# Nanobody substitutions against a winged helix-turn-helix protein

The target, a winged helix-turn-helix domain-containing protein from Halomonadaceae: VATLDGTVLELPRRELRLLEGLLLHAGNIAPREMLEGRVFSFGDVGSNALEVYVSRLRKRLQGSCLRIRTFRGLGYRLEEVPG

The starting nanobody: QVQLQESGGGLVMTGGSLRLSCAVSGRTLDTLVMAWFRQAPGKEREFVSGMIWKIGLTYSADSVKDRFTISRDKTKNTVYLQMNSLKPEDTAVYYCAAVELRGIYISPNAGDYAYWGQGTQVTVSS

This is the structural model for those sequences.
């Protein structure tokens, strides 16, 4: 379960797996392939399906202190919104 | 320096609840990631739950996600672990740990944490 500022983030399973990949990754940029592995275990993996879940998670984070930054060709990173 | 002191451990029956506390002193917590780890006999320390203090962003491991909740009290500089529906496999020494925040990241690896409490024993009996 993930919460932000005391509020439970009610995330569907794949969005939760995406957040886990972004939050628990040791490196700076979470690699695209690693995120795909966490989100898509045994299903057909569409090459552009990850972007759908990134878009959905971005929407869930709107108005909060967090954002997801895209690094084209590399992956994504969860960041605090610049103040 | 940062000092961590756990309390709230003890003996509890299967299905019971405990709340662990970690009082933090020595500095402000705004730049810290706080985490709970546990270590059963003969095993490595295992990540349980963590929090980026400043923003209250929390995450709990899959093995405890429906039963354990990490929280904080800003006025007491205290982090809690509420443990519900306890099972014998939850028996372990529970440790509070902290590290400087570096980006939005909660490490599951005990080796990344700089400050540790002494641990508190939780024993869940049948």
């Amino acid at each position: 379960v993930a919460t932000l500022d005391g509020t439970v983030l009610e995330l569907p399973r794949r969005e939760l797996r995406l957040l886990e990949g972004l939050l628990l990754h040791a490196g700076n940029i979470a690699p695209r392939e690693m995120l795909e592995g966490r989100v898509f275990s045994f299903g057909d993996v569409g090459s552009n399906a990850l972007e759908v879940y990134v878009s959905r998670l971005r929407k869930r984070l709107q108005g909060s202190c967090l954002r997801i930054r895209t690094f084209r060709g590399l992956g994504y990173r969860l960041e605090e919104v610049p103040g | 320096q940062v000092q961590l002191q756990e309390s709230g451990g003890g003996l509890v029956m299967t299905g019971g609840s405990l709340r662990l506390s970690c009082a933090v002193s020595g500095r402000t917590l705004d730049t810290l990631v706080m985490a709970w780890f546990r270590q059963a006999p003969g095993k490595e320390r295992e990540f349980v739950s963590g929090m980026i203090w400043k923003i209250g962003l929390t995450y709990s491991a899959d093995s405890v996600k429906d039963r354990f909740t990490i929280s904080r009290d800003k006025t007491k500089n205290t982090v809690y672990l509420q443990m519900n529906s306890l099972k014998p496999e939850d028996t372990a020494v529970y440790y509070c740990a902290a590290v400087e925040l570096r980006g939005i990241y909660i490490s599951p690896n005990a080796g990344d944490y700089a400050y540790w409490g002494q641990g508190t024993q939780v024993t869940v009996s049948s």

The site spans a target strand and loop (Val1 to Asp5), a helix and loop (Glu20 to Ala26), and a patch of Cys65, Leu66 and Leu78 to Glu80. The binder approaches mainly with CDR2 (positions 54 to 59) and CDR3 (104 to 106). Numbering is sequential along each chain, not by an antibody scheme.

Every structure and outcome here is computed, and nothing is measured. Each candidate alters the binder and is compared with the reference, the best design so far.

## Gly56Arg

If Gly56Arg is made, does binding suffer?

Result: No, predicted binding improves, and this becomes the reference. Glycine offers target Asp5 only a backbone hydrogen bond. Arginine keeps it and adds side-chain contact, including a salt bridge, while binder Ile55 and Arg72 lose their bonds to Asp5. Binder framework residues Ser60 and Lys65 also reach target Val1.

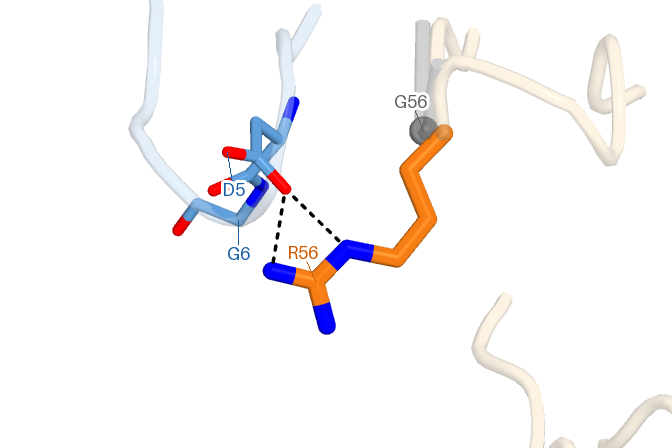
Gly56Arg beside target Asp5 and Gly6, with the old residue gray, the new orange and the target blue. Only one of the repeated predictions is pictured each time, with dashes for its possible hydrogen bonds; the description keeps to bonds found in a majority of the models.

## Leu57Ile, Tyr59Arg and Tyr105Asn

Will this trio let the binder engage more strongly?

Result: No, far less strongly by prediction, with no reliable placement. Both tyrosines rest against target Leu24 in the reference, so their more polar replacements may suit that surface poorly.

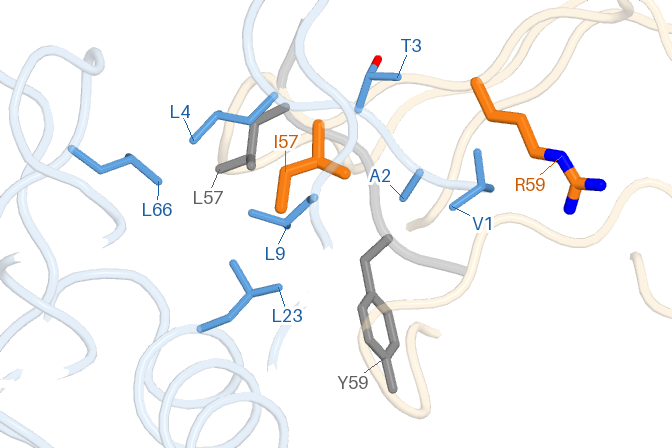
Leu57Ile and Tyr59Arg near target Leu4, Leu23 and Leu66.

## Ile55Val, Leu57Ile and Tyr105Phe

What affinity change is expected from this trio?

Result: An increase, and all three carry forward. Val55 extends from target Cys65 to Leu66 and Glu80. Ile57 trades target Leu4 for Leu23 while keeping Leu66, and Phe105 retains tyrosine's contacts with target Leu24, His25 and Ala26. Better nonpolar fit is plausible, but the credit cannot be divided.

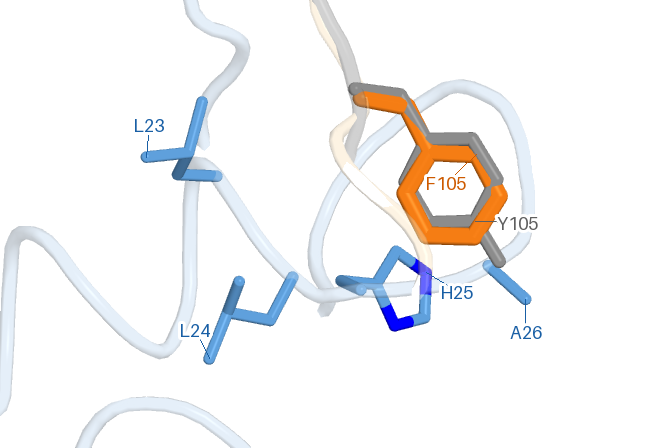
Tyr105Phe beside target Leu24, His25 and Ala26.

## Arg56Trp and Ile106Val

If this pair is introduced, does binding suffer?

Result: Yes, predicted binding suffers badly, and no convincing complex forms. Tryptophan removes the positive charge beside target Asp5, while valine shortens the side chain lying against target Leu23. Either could be responsible.

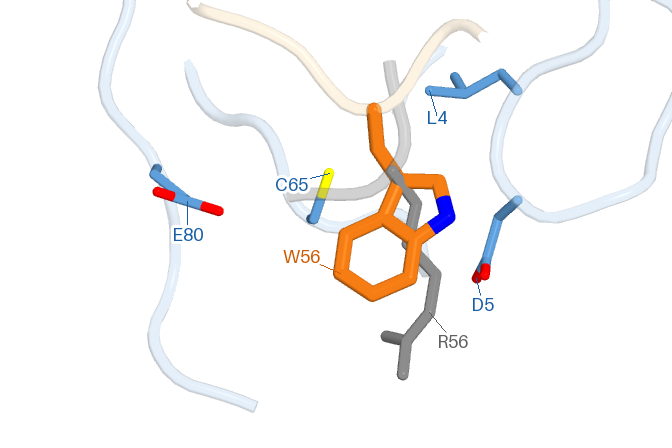
Arg56Trp near target Leu4 and Asp5.

## Ile57Val and Phe105Tyr

Will this pair strengthen engagement?

Result: No, modelled binding weakens. Val57, one carbon shorter, keeps target Leu66 but loses Leu23, which may contribute. Tyr105 touches the same residues as phenylalanine.

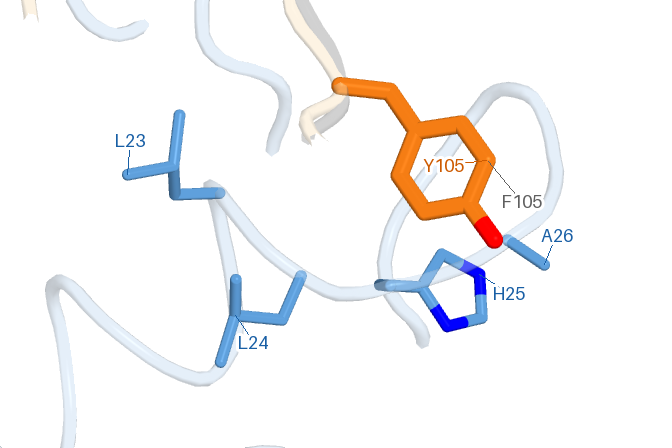
Phe105Tyr beside target Leu24, His25 and Ala26.

## Phe105Ser

What affinity change is expected for Phe105Ser?

Result: None to speak of, so the reference stays. Serine gives up the ring's packing but hydrogen-bonds to the backbone of target Leu23 and His25, while binder Pro108 settles against target Leu24. These gains apparently compensate.

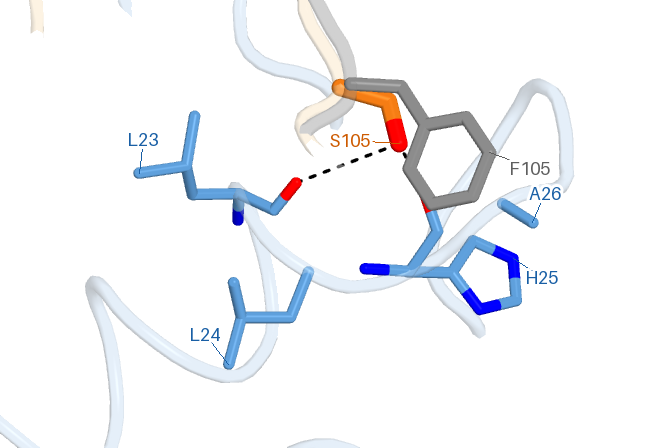
Phe105Ser beside target Leu23 and His25.

## Lys54His and Phe105Tyr

If this pair is introduced, does binding suffer?

Result: Yes, predicted binding declines. Lysine's packing and salt bridge with target Glu80 give way to a hydrogen bond from shorter, mostly neutral histidine. Lost charge pairing is a likely cost, although Tyr105 may contribute despite unchanged contacts.

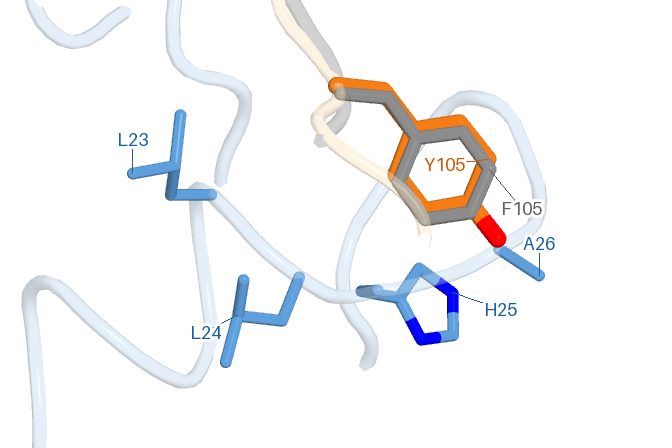
Phe105Tyr next to target Leu23 through Ala26.

## Ile57Leu, Tyr59His and Phe105Leu

Will this trio strengthen engagement?

Result: No, predicted binding is much weaker, and the binder's position is uncertain. Tyr59 hydrogen-bonds to target Glu20 and covers Leu23 and Leu24. Smaller histidine may be unable to do both, but its effect is not isolated.

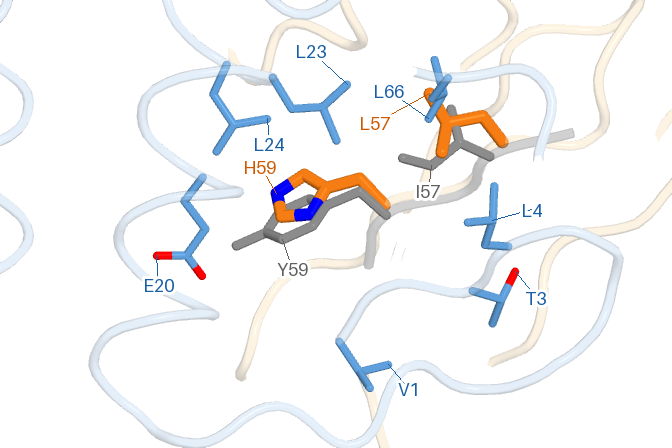
Tyr59His and Ile57Leu, overlaid on the reference pose near target Glu20, Leu23 and Leu66.

## Ala110Gly

What affinity change is expected for Ala110Gly?

Result: A large decrease, with no dependable binding arrangement. Ala110 in CDR3 has no steady target contact, so contacts do not explain this. Glycine's flexibility might unsettle the loop.

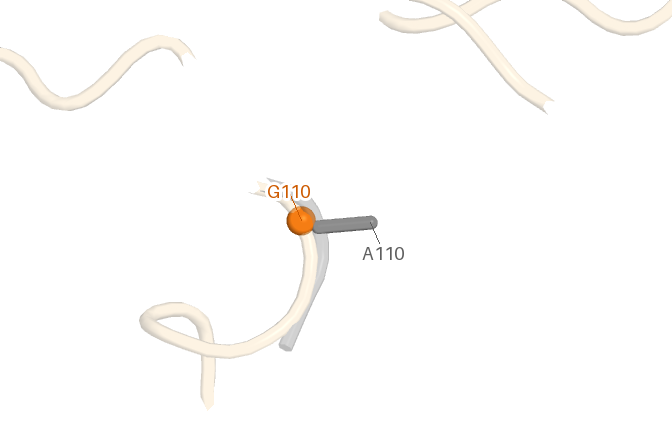
Ala110Gly, overlaid on the reference pose, with no target residue close enough to draw.

## Val55Ile

If Val55Ile is made, does binding suffer?

Result: Yes, predicted binding drops sharply. Isoleucine still touches target Cys65, Leu66 and Glu80, but binder Ile57 loses target Leu66. Earlier references carry Ile55 alongside Leu57, so the extra carbon may crowd this particular arrangement.

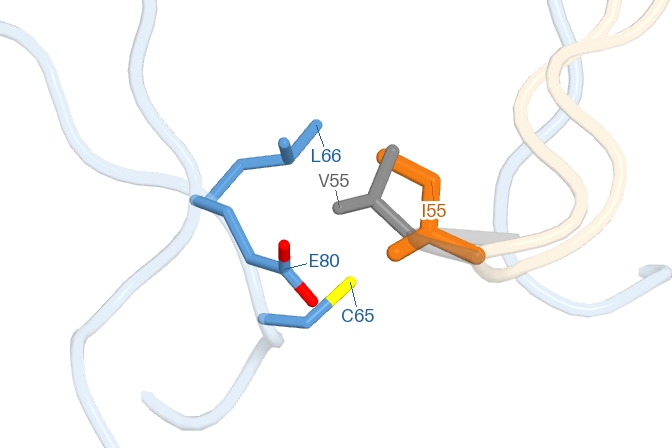
Val55Ile beside target Cys65, Leu66 and Glu80.

## Thr58Val, Tyr59Val and Phe105Trp

Will this trio strengthen engagement?

Result: No, modelled binding weakens. Val58 keeps the backbone bond to target Thr3 but lacks threonine's hydrogen-bonding hydroxyl. Val59 retains only target Leu24, losing the Glu20 bond, and Trp105 shifts toward target Gly27. New contacts, including a salt bridge from binder Asp62 to target Arg17, apparently fail to compensate.

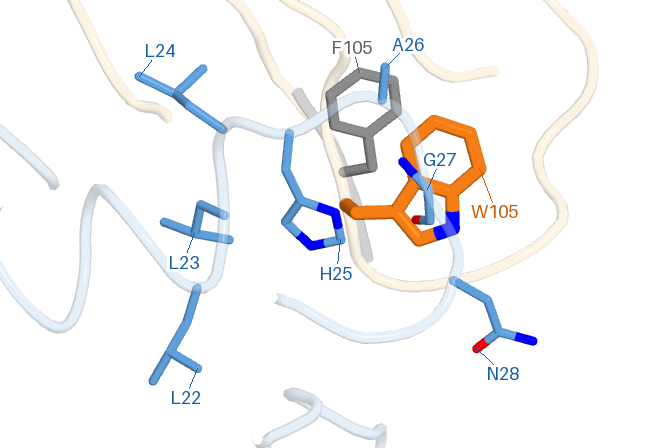
Phe105Trp beside target His25 and Gly27.

## Lys54Arg and Pro108Leu

What affinity change is expected from this pair?

Result: An increase, and both carry forward. Arg54 preserves the packing and salt bridge with target Glu80. In CDR3, Leu108 lies against target Leu24, which proline only grazes. That added nonpolar contact may help, though neither substitution is tested alone.

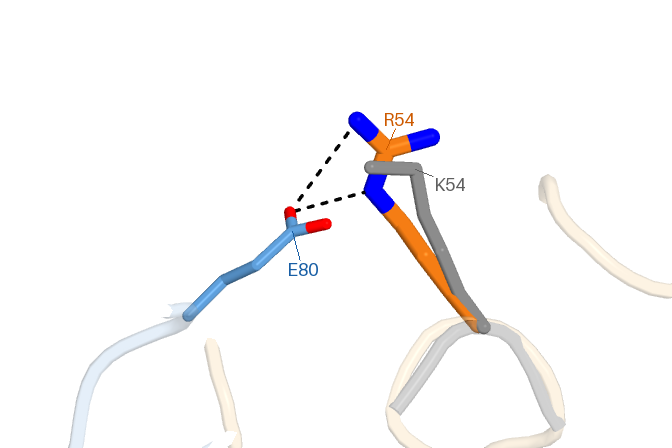
Lys54Arg beside target Glu80.

## Arg56Gly, Tyr59His and Ile106Val

If this trio is introduced, does binding suffer?

Result: Yes, predicted binding falls steeply, leaving no trustworthy complex. The side chain facing target Asp5 disappears, and two that cover target Leu23 shrink, probably removing too much contact.

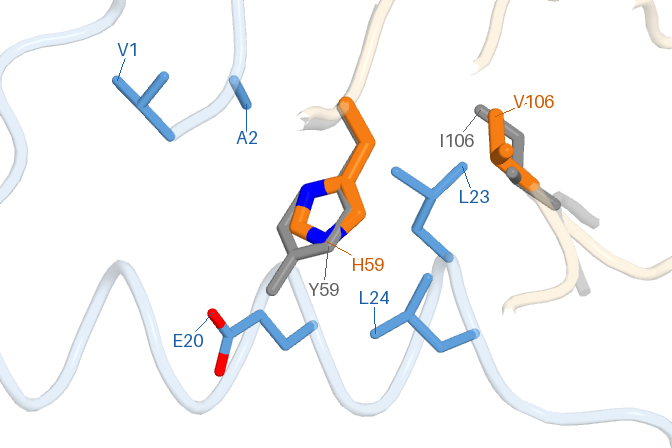
Tyr59His and Ile106Val, overlaid on the reference pose near target Glu20, Leu23 and Leu24.

## Val55Ala, Arg56Ser and Phe105Thr

Will this trio strengthen engagement?

Result: No, modelled binding is far weaker. Ala55 merely brushes target Leu4, Asp5 and Cys65, and Ser56 keeps only the backbone bond to Asp5. Thr105 skims the target helix end without the hydrogen bonds serine makes there. Together, the smaller side chains seem to leave the interface underfilled.

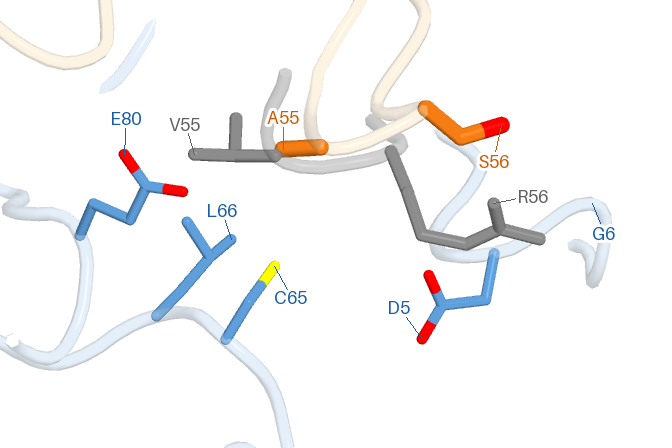
Arg56Ser and Val55Ala near target Asp5, Cys65 and Leu66.

## Thr58Tyr, Tyr59Trp and Phe105Ile

What affinity change is expected from this trio?

Result: A large decrease, with the docking unresolved. The hydroxyls that bond to target Thr3 and Glu20 are displaced or removed, and larger rings may crowd CDR2. Ile105's share is unknown.

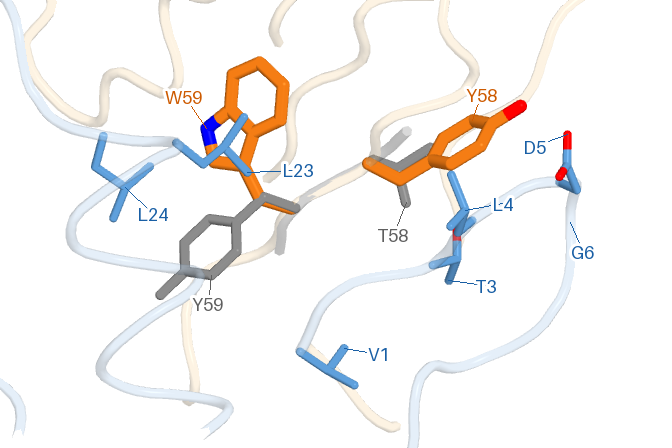
Tyr59Trp and Thr58Tyr, overlaid on the reference pose near target Thr3, Leu23 and Leu24.

## Arg54Ala, Arg56Gly and Ile57Val

If this trio is introduced, does binding suffer?

Result: Yes, predicted binding suffers greatly, and no credible placement emerges. The positive charges facing target Glu80 and Asp5 vanish, and position 57 shortens beside target Leu23. The losses may compound.

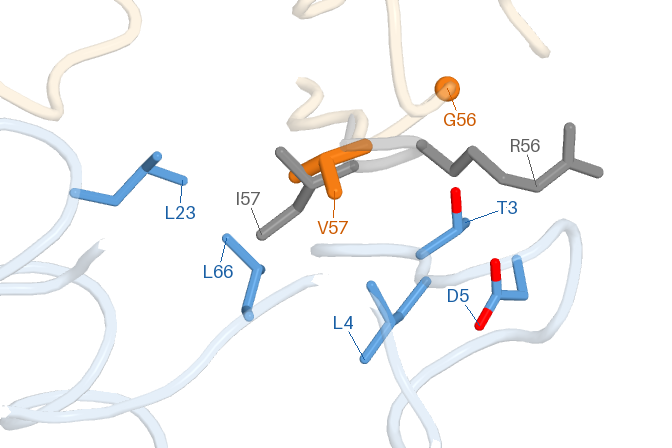
Ile57Val and Arg56Gly, overlaid on the reference pose near target Asp5, Leu23 and Leu66.

## The best design

The best design carries Lys54Arg, Ile55Val, Gly56Arg, Leu57Ile, Tyr105Phe and Pro108Leu. It is predicted to bind far better than the start, with a confidently modelled interface.

Its sequence: QVQLQESGGGLVMTGGSLRLSCAVSGRTLDTLVMAWFRQAPGKEREFVSGMIWRVRITYSADSVKDRFTISRDKTKNTVYLQMNSLKPEDTAVYYCAAVELRGIFISLNAGDYAYWGQGTQVTVSS

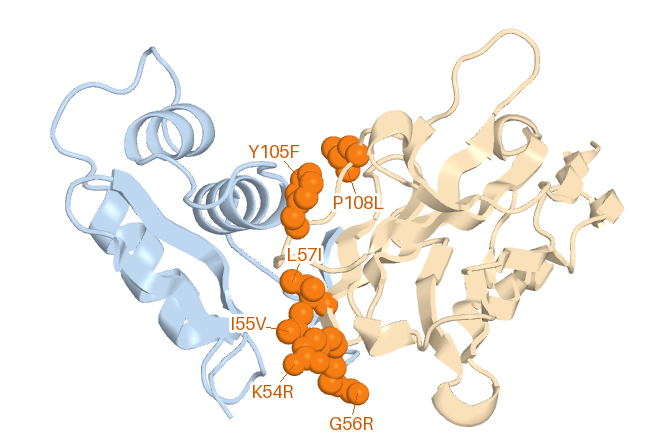
The final complex, with the target pale blue, the binder pale orange and changed side chains as orange spheres.

## What this target wants

The predictions favor a CDR2 that pairs its backbone with target Val1, Thr3 and Asp5. They favor a positive side chain at 54 for target Glu80, and arginine at 56 against Asp5, although the latter salt bridge does not persist in the final model. Val55 and Ile57 suit the nonpolar surface around target Leu66, while Thr58 and Tyr59 supply hydroxyls for target Thr3 and Glu20.

In CDR3, the models favor nonpolar side chains: Ile104 against target Leu66 and Leu78, Ile106 against Leu23, and Leu108 against Leu24. Position 105 accepts either phenylalanine's packing or serine's hydrogen bonds.

The clearest things to avoid are isoleucine at 55 alongside Ile57, and glycine at 110. Removing the positive charges, replacing Tyr59 or shortening Ile57 or Ile106 also looks unfavorable, though that evidence comes from combined substitutions.